How does a protein grip a surface where oily side chains lie among negatively charged glutamates? It has to cover the oily patches without stranding charges away from water or a polar partner. That is the problem a nanobody faces at this site on a bacterial Fe-S oxidoreductase.

Target: MGKTEIHFPGLDQLFEVYADLERQVAELKRGAGIECLRRCTFCCATSKFVEASIFEMLPLSLHFWEEGRGQETLEKLEGIHPDAPCILLNPNVPDELSGGCSYYRFRPLVCRLFGFSATVDTNGKPSIALCAPLKELDSGVSERVNKKIRKDLSFPLMTDFSRKVAMIHPPLGEEKYPINIALWEALELVRQKIHFSKTGRRKT

Starting binder: QVQLVESGGGLVQAGGSLRLSCAASGFTVSKKSMAWYRQAPGKEREWVAAIGWYTGSTKYADSVKGRFTISRDNAKNTVYLQMNSLKPEDTAVYYCYVYGRDGYWGQGTQVTVSA

A model of the two together, with the target as the first chain:
Amino acid sequence: MGKTEIHFPGLDQLFEVYADLERQVAELKRGAGIECLRRCTFCCATSKFVEASIFEMLPLSLHFWEEGRGQETLEKLEGIHPDAPCILLNPNVPDELSGGCSYYRFRPLVCRLFGFSATVDTNGKPSIALCAPLKELDSGVSERVNKKIRKDLSFPLMTDFSRKVAMIHPPLGEEKYPINIALWEALELVRQKIHFSKTGRRKT
Amino acid sequence: QVQLVESGGGLVQAGGSLRLSCAASGFTVSKKSMAWYRQAPGKEREWVAAIGWYTGSTKYADSVKGRFTISRDNAKNTVYLQMNSLKPEDTAVYYCYVYGRDGYWGQGTQVTVSA
């Protein structure tokens, strides 16, 4: 009986934000002539500081509970150090999936923007923060991208997208946590809502 | 502006108990996931326990599961670590940690468990 009765307001808007982000990343890549290495796992394998809000982890958490893997995943997370690499990392992921992420379509903001993020200083000057593999392939790439985004090439800002997510669901979307902690909280939240749904039905 | 002040450490015999406190200022503990870490001399800092801000769910390292309990008191803006059945290998400086964009450590409190 594999339909979810659990609903969280704003998930459709979250995926609209993701779609907008993906379009902006694609435009940056095209305009700057940059692309991720095929099967690159750098960001998932080396970044223990990958952070997400609880809200961003809700789609994956719902998926885990719908597929009967929610409890198994919670148990896996109970013994894991909060600074451990993302538990979704699987180096044997098929080549259709970029990097080593087992659940690529459920990635939070940071995973969609990693390696193509810009920051803006107090004077409004943007600077690109490309990942190490891209900089190793082309030592001048950061300077060339910076020249383009400082002139007229559109670029996504993590802070803008984080604000958009927070505005959809302020209680769950405002604060960021290491991804394993955010997933833990989201899984527990879905579990609690499943429990209350069953209890509420029986109460009446 | 964020401060975490640990207290409650000390010397205790094996099998004994201690309760550590982490008083927070500059943020509300009910809005942040928090953890305890520890560092024994000559070793790397290791995670001990965590408590989720929204659900209140708790997690523990295998080495302390069943013996330690993390909790919080929102009215006192304080997180606790109740440590029971202490062993000499629990001897360490215990640090409170708050998760977030920048993360913050407390100054630590010494726990020494004698044989």

Every structure and every verdict on binding here is computed, not measured. Mutations are always in the binder, and each design is made from and compared with the working design, the best so far.

Isoleucine 51 to proline in the CDR2 loop comes with tyrosine 99 to phenylalanine and arginine 101 to tyrosine in CDR3. Tyr99 rests on target Pro82 and Ile181, while the other two only graze the target. Do these mutations strengthen the hold?

Result: No, predicted binding weakens, and no reliable pose emerges. Proline may distort the backbone, but the three effects cannot be separated.

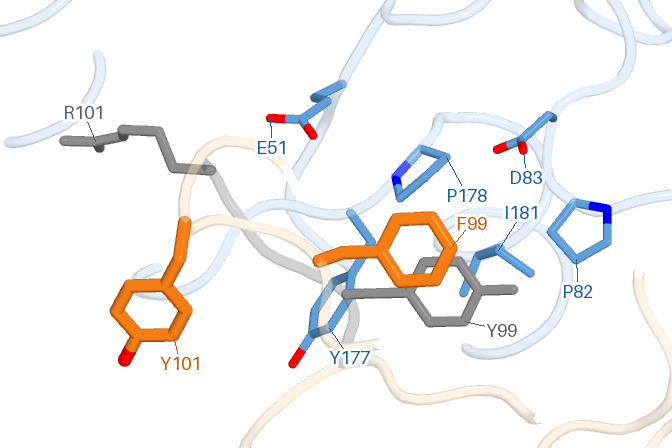
Tyrosine 99 to phenylalanine and arginine 101 to tyrosine, overlaid on the earlier pose, with old side chains gray, new ones orange and target residues, including Glu51, Pro82 and Ile181, blue. These views use one predicted model apiece and draw its polar contacts as dashes; the text follows the consensus of the predictions, so the two can differ.

Binder Lys59 hydrogen-bonds to the backbone of target Leu77 and lies against Glu78 and Trp184. Does lysine 59 to isoleucine make a stronger binder or a weaker one?

Result: A weaker one is predicted, its placement uncertain. Isoleucine's short, branched side chain probably misses lysine's reach and polar tip.

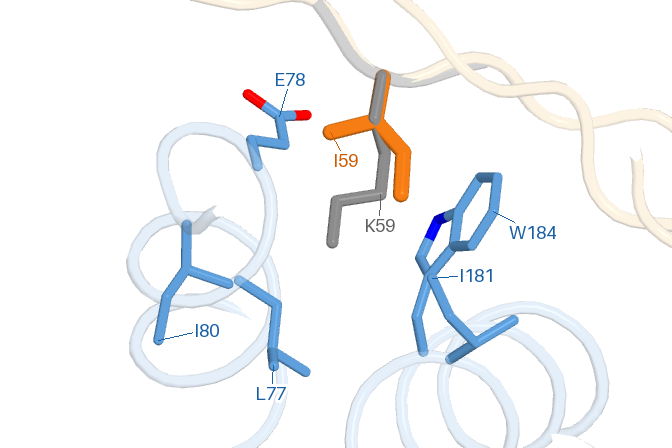
Lysine 59 to isoleucine, overlaid on the earlier pose near target Leu77, Glu78 and Trp184.

Which way does binding move with tyrosine 99 to arginine, replacing the ring against target Pro82 and Ile181?

Result: Downward in the prediction, with no trustworthy pose. A flexible, charged side chain probably suits this nonpolar patch poorly.

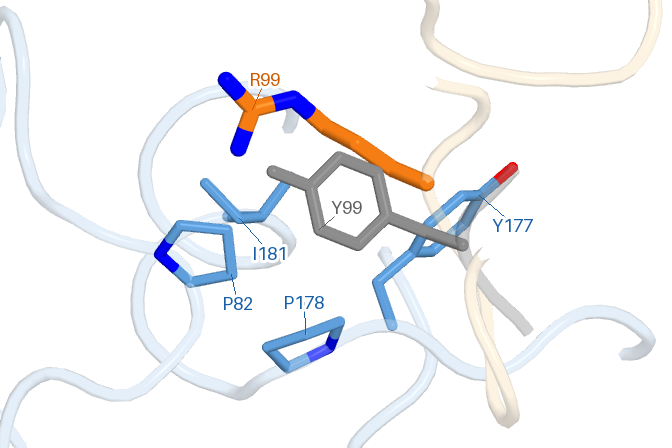
Tyrosine 99 to arginine beside target Pro82 and Ile181.

Binder Thr55 hydrogen-bonds to target Glu185 and touches Glu188, Leu189 and Gln192. Does threonine 55 to glycine tighten the grip?

Result: No, modelled binding weakens and the pose is unresolved. Glycine removes the side chain facing this helix and may loosen CDR2.

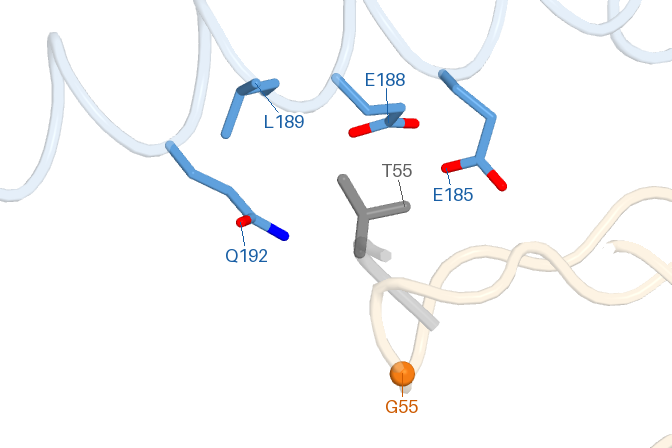
Threonine 55 to glycine, overlaid on the earlier pose near target Glu185, Glu188, Leu189 and Gln192.

Binder Tyr54 lies against target Leu172 and Leu189. Is the design with tyrosine 54 to valine stronger or weaker?

Result: Far stronger by prediction, and it becomes the working design. Val54 meets target Glu185 and Leu189, while binder Trp53 now reaches Leu172, and binder Lys59 and Arg101 gain hydrogen bonds. The smaller side chain may let the loop settle better.

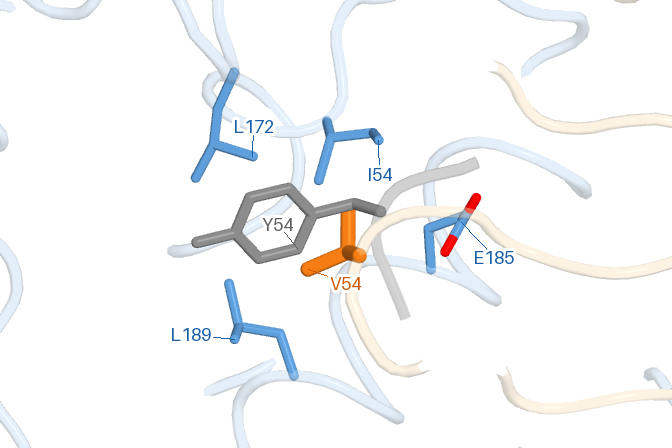
Tyrosine 54 to valine among target Leu172, Glu185 and Leu189.

Glycine 52 to leucine, lysine 59 to tyrosine and tyrosine 99 to phenylalanine come together. Gly52 skims target Trp184 and Glu185, Lys59 bonds to the target backbone and touches Trp184, and Tyr99 meets target Pro82, Tyr177, Pro178 and Ile181. Which way does binding go?

Result: Upward in the model, and all three are carried forward. The pose shifts. Leu52 covers target Trp184, Glu185 and Glu188, Tyr59 contacts Glu78 and Trp184 and hydrogen-bonds to Glu188, and Phe99 retains Ile181. Leucine plausibly fills a gap, though its contribution is not isolated.

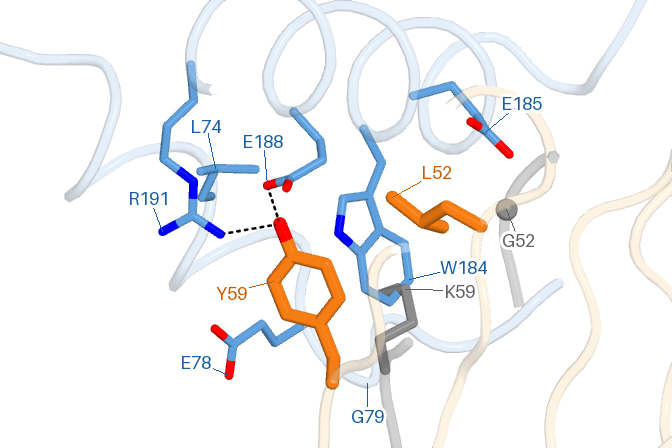
Lysine 59 to tyrosine and glycine 52 to leucine near target Glu78, Trp184, Glu185 and Glu188.

Binder Phe99 sits on target Ile181. Does phenylalanine 99 to valine strengthen the hold?

Result: No, predicted binding is much weaker. Valine still touches Ile181, but binder Ala50 loses target Trp184. Being nonpolar seems insufficient here, and the ring's bulk may help seat the binder.

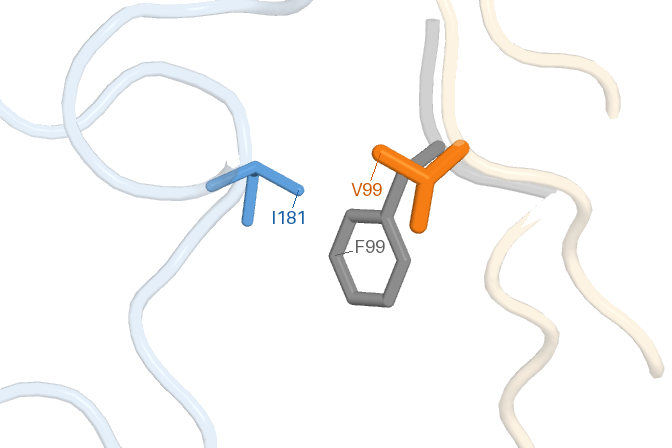
Phenylalanine 99 to valine beside target Ile181.

Binder Ser57 rests on target Glu188 and hydrogen-bonds to it and Gln192. Does serine 57 to glycine give a stronger binder or a weaker one?

Result: A far weaker one, as computed. Gly57 scarcely reaches either partner, and binder Val54 loses target Glu185. Lost contact or added loop flexibility could be responsible.

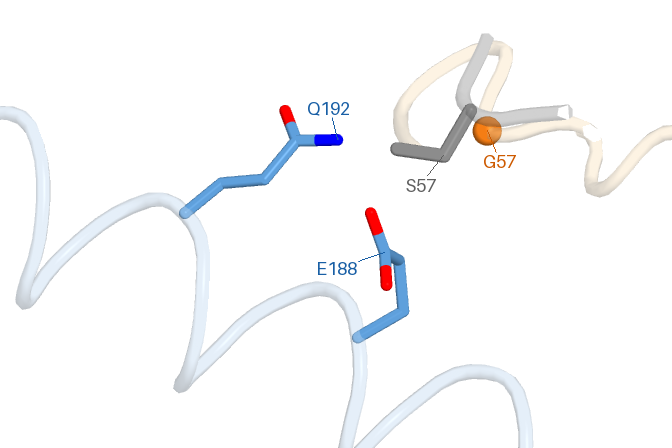
Serine 57 to glycine beside target Glu188 and Gln192.

In CDR3, Gly100 only brushes target Pro178. In which direction does glycine 100 to lysine move binding?

Result: Predicted binding improves, and this becomes the working design. Lys100 also just brushes Pro178, so its own contacts do not explain the gain. The effect may be indirect: in the binder's framework, Tyr37 gains a hydrogen bond to the backbone of target Ile80, and Trp105 meets target Pro82.

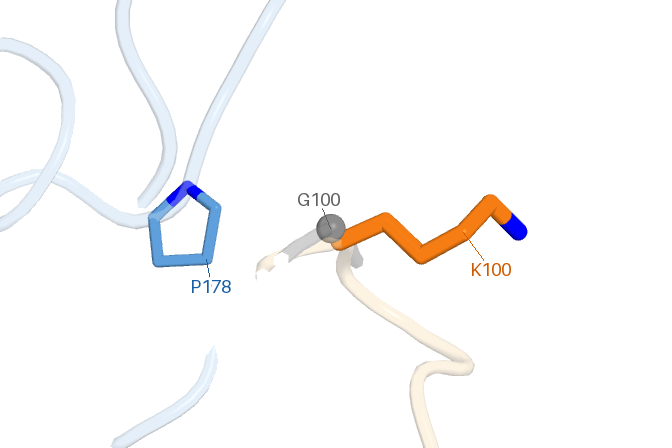
Glycine 100 to lysine beside target Pro178.

Tryptophan 53 to phenylalanine joins threonine 55 to serine and serine 57 to leucine. Trp53 contacts target Ile54, Tyr177 and Glu185, while Thr55 and Ser57 line the target helix around Glu188 and Gln192. Does the combination improve the grip?

Result: No, computed binding falls sharply, without a dependable pose. The side-chain hydrogen bonds of Trp53 and Ser57 become impossible and leucine may crowd the helix, but no single mutation can be blamed.

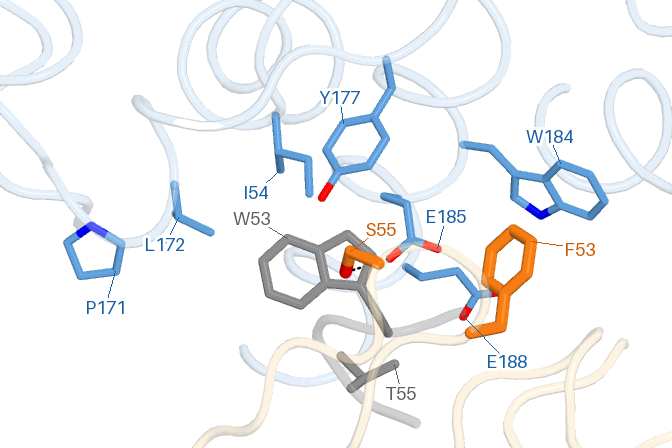
Tryptophan 53 to phenylalanine and threonine 55 to serine near target Ile54, Tyr177, Glu185 and Glu188.

Besides its packing, binder Trp53 hydrogen-bonds to target Tyr177. Is the design with tryptophan 53 to tyrosine stronger or weaker?

Result: Weaker, by prediction. Tyrosine keeps the same packing partners and the backbone bond to target Glu185 but loses the bond to Tyr177, suggesting that the placement of tryptophan's ring nitrogen matters.

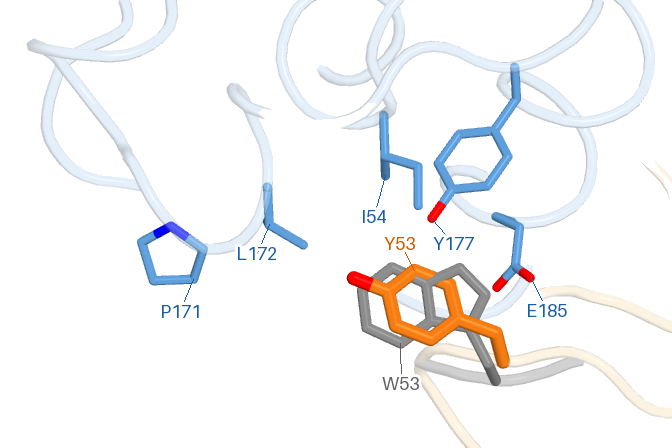
Tryptophan 53 to tyrosine among target Ile54, Tyr177 and Glu185.

Which way does binding shift with tryptophan 53 to proline, replacing the residue that touches target Ile54 and bonds to Tyr177 and Glu185?

Result: Steeply downward in the model. Pro53 keeps only a contact with Tyr177, and binder Ser33 loses its bond to Glu185, although some new contacts form nearby. Proline has neither a broad ring nor a backbone NH, and both absences probably count.

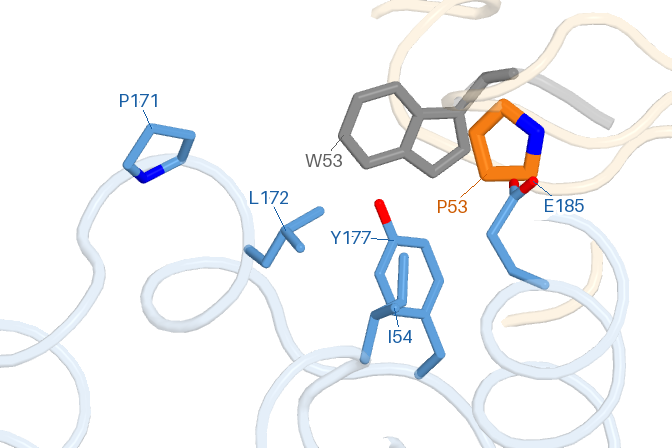
Tryptophan 53 to proline among target Ile54, Tyr177 and Glu185.

Binder Ala50 touches target Trp184. Does alanine 50 to isoleucine strengthen the hold?

Result: No, predicted binding stays roughly level, so alanine remains. Ile50 meets the same tryptophan, and a few contacts appear elsewhere. The extra bulk seems tolerated but unnecessary.

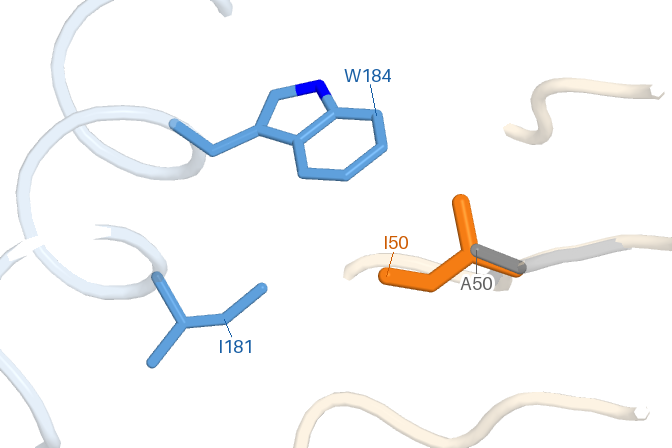
Alanine 50 to isoleucine beside target Ile181 and Trp184.

Serine 57 to alanine changes the side chain that hydrogen-bonds to target Glu188 and Gln192. Is this binder stronger or weaker?

Result: Neither; it is expected to bind about equally, and serine stays. Ala57 loses both bonds but still rests on Glu188. Set beside glycine's result, this suggests that a small side chain, through packing or backbone restraint, matters more than the hydroxyl.

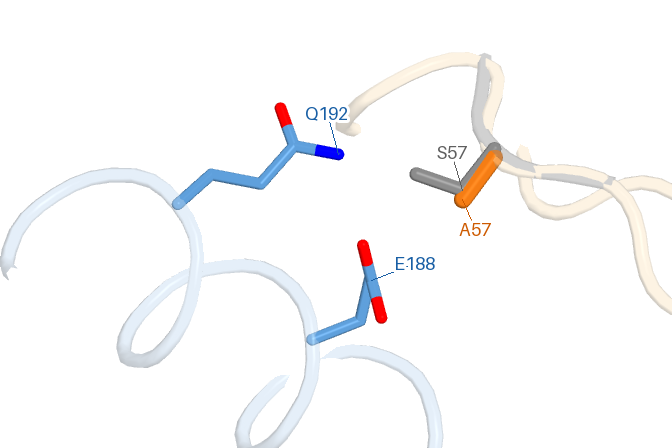
Serine 57 to alanine beside target Glu188 and Gln192.

Leucine 52 to histidine accompanies threonine 55 to lysine and arginine 101 to isoleucine. Leu52 and Thr55 cover the target helix from Trp184 to Gln192, while Arg101 touches target Phe49 and forms a salt bridge with Glu51. Where does binding go?

Result: Far downward by prediction, with no credible placement. Crowding at the helix and removal of the salt bridge are both possible causes.

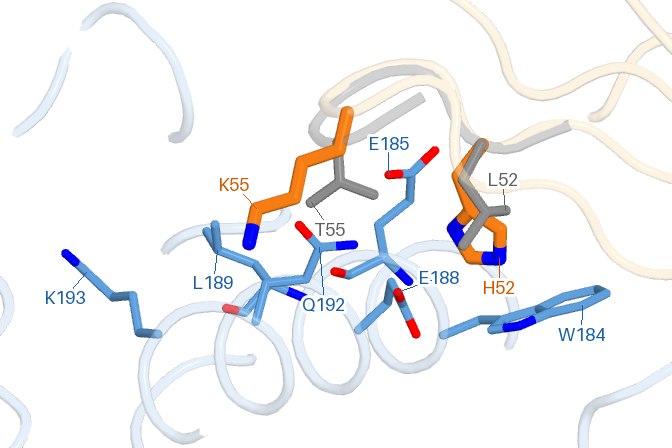
Threonine 55 to lysine and leucine 52 to histidine, overlaid on the earlier pose near target Trp184, Glu185, Glu188 and Gln192.

Binder Tyr59 lies on target Glu78 and Trp184 and hydrogen-bonds to Glu188. Does tyrosine 59 to lysine, restoring the original residue, tighten the grip?

Result: No, modelled binding is about unchanged, and tyrosine is kept. Lys59 touches Trp184 and forms a salt bridge with Glu188, perhaps offset by repulsion from target Arg191. The earlier gain from three mutations therefore probably owes little to Tyr59.

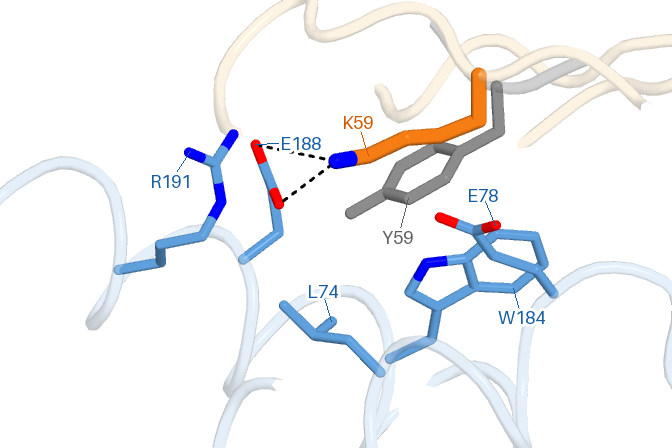
Tyrosine 59 to lysine near target Glu78, Trp184, Glu188 and Arg191.

The best design overall carries glycine 52 to leucine, tyrosine 54 to valine, lysine 59 to tyrosine, tyrosine 99 to phenylalanine and glycine 100 to lysine. It is predicted to bind far better than the start, through a confidently modelled interface.

Final binder: QVQLVESGGGLVQAGGSLRLSCAASGFTVSKKSMAWYRQAPGKEREWVAAILWVTGSTYYADSVKGRFTISRDNAKNTVYLQMNSLKPEDTAVYYCYVFKRDGYWGQGTQVTVSA

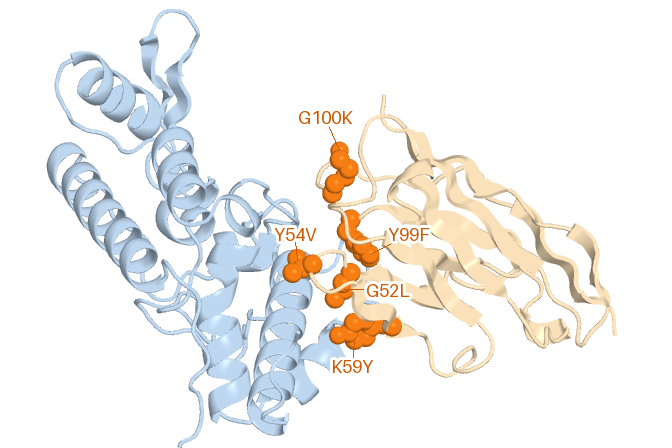
The final complex, with the target pale blue, the binder pale orange and side chains that differ from the start as orange spheres.

The predictions favor a binder whose CDR2 fits closely along the target helix from Trp184 to Gln192, packing against the glutamates while offering them hydrogen bonds. That means tryptophan at binder position 53, compact valine rather than tyrosine at 54, threonine at 55 and a small side chain at 57. Leucine at 52 belongs to a favored combination but is untested alone. Position 50 accepts alanine or isoleucine, and 59 suits a long side chain with a polar tip, either tyrosine or lysine.

In CDR3, the predictions favor an aromatic ring at 99 against target Ile181, and lysine over glycine at 100. Arginine at 101 pairs with target Glu51, though its worth is never isolated. They disfavor glycine at 55 or 57, tyrosine or proline at 53, isoleucine at 59, and valine or arginine at 99.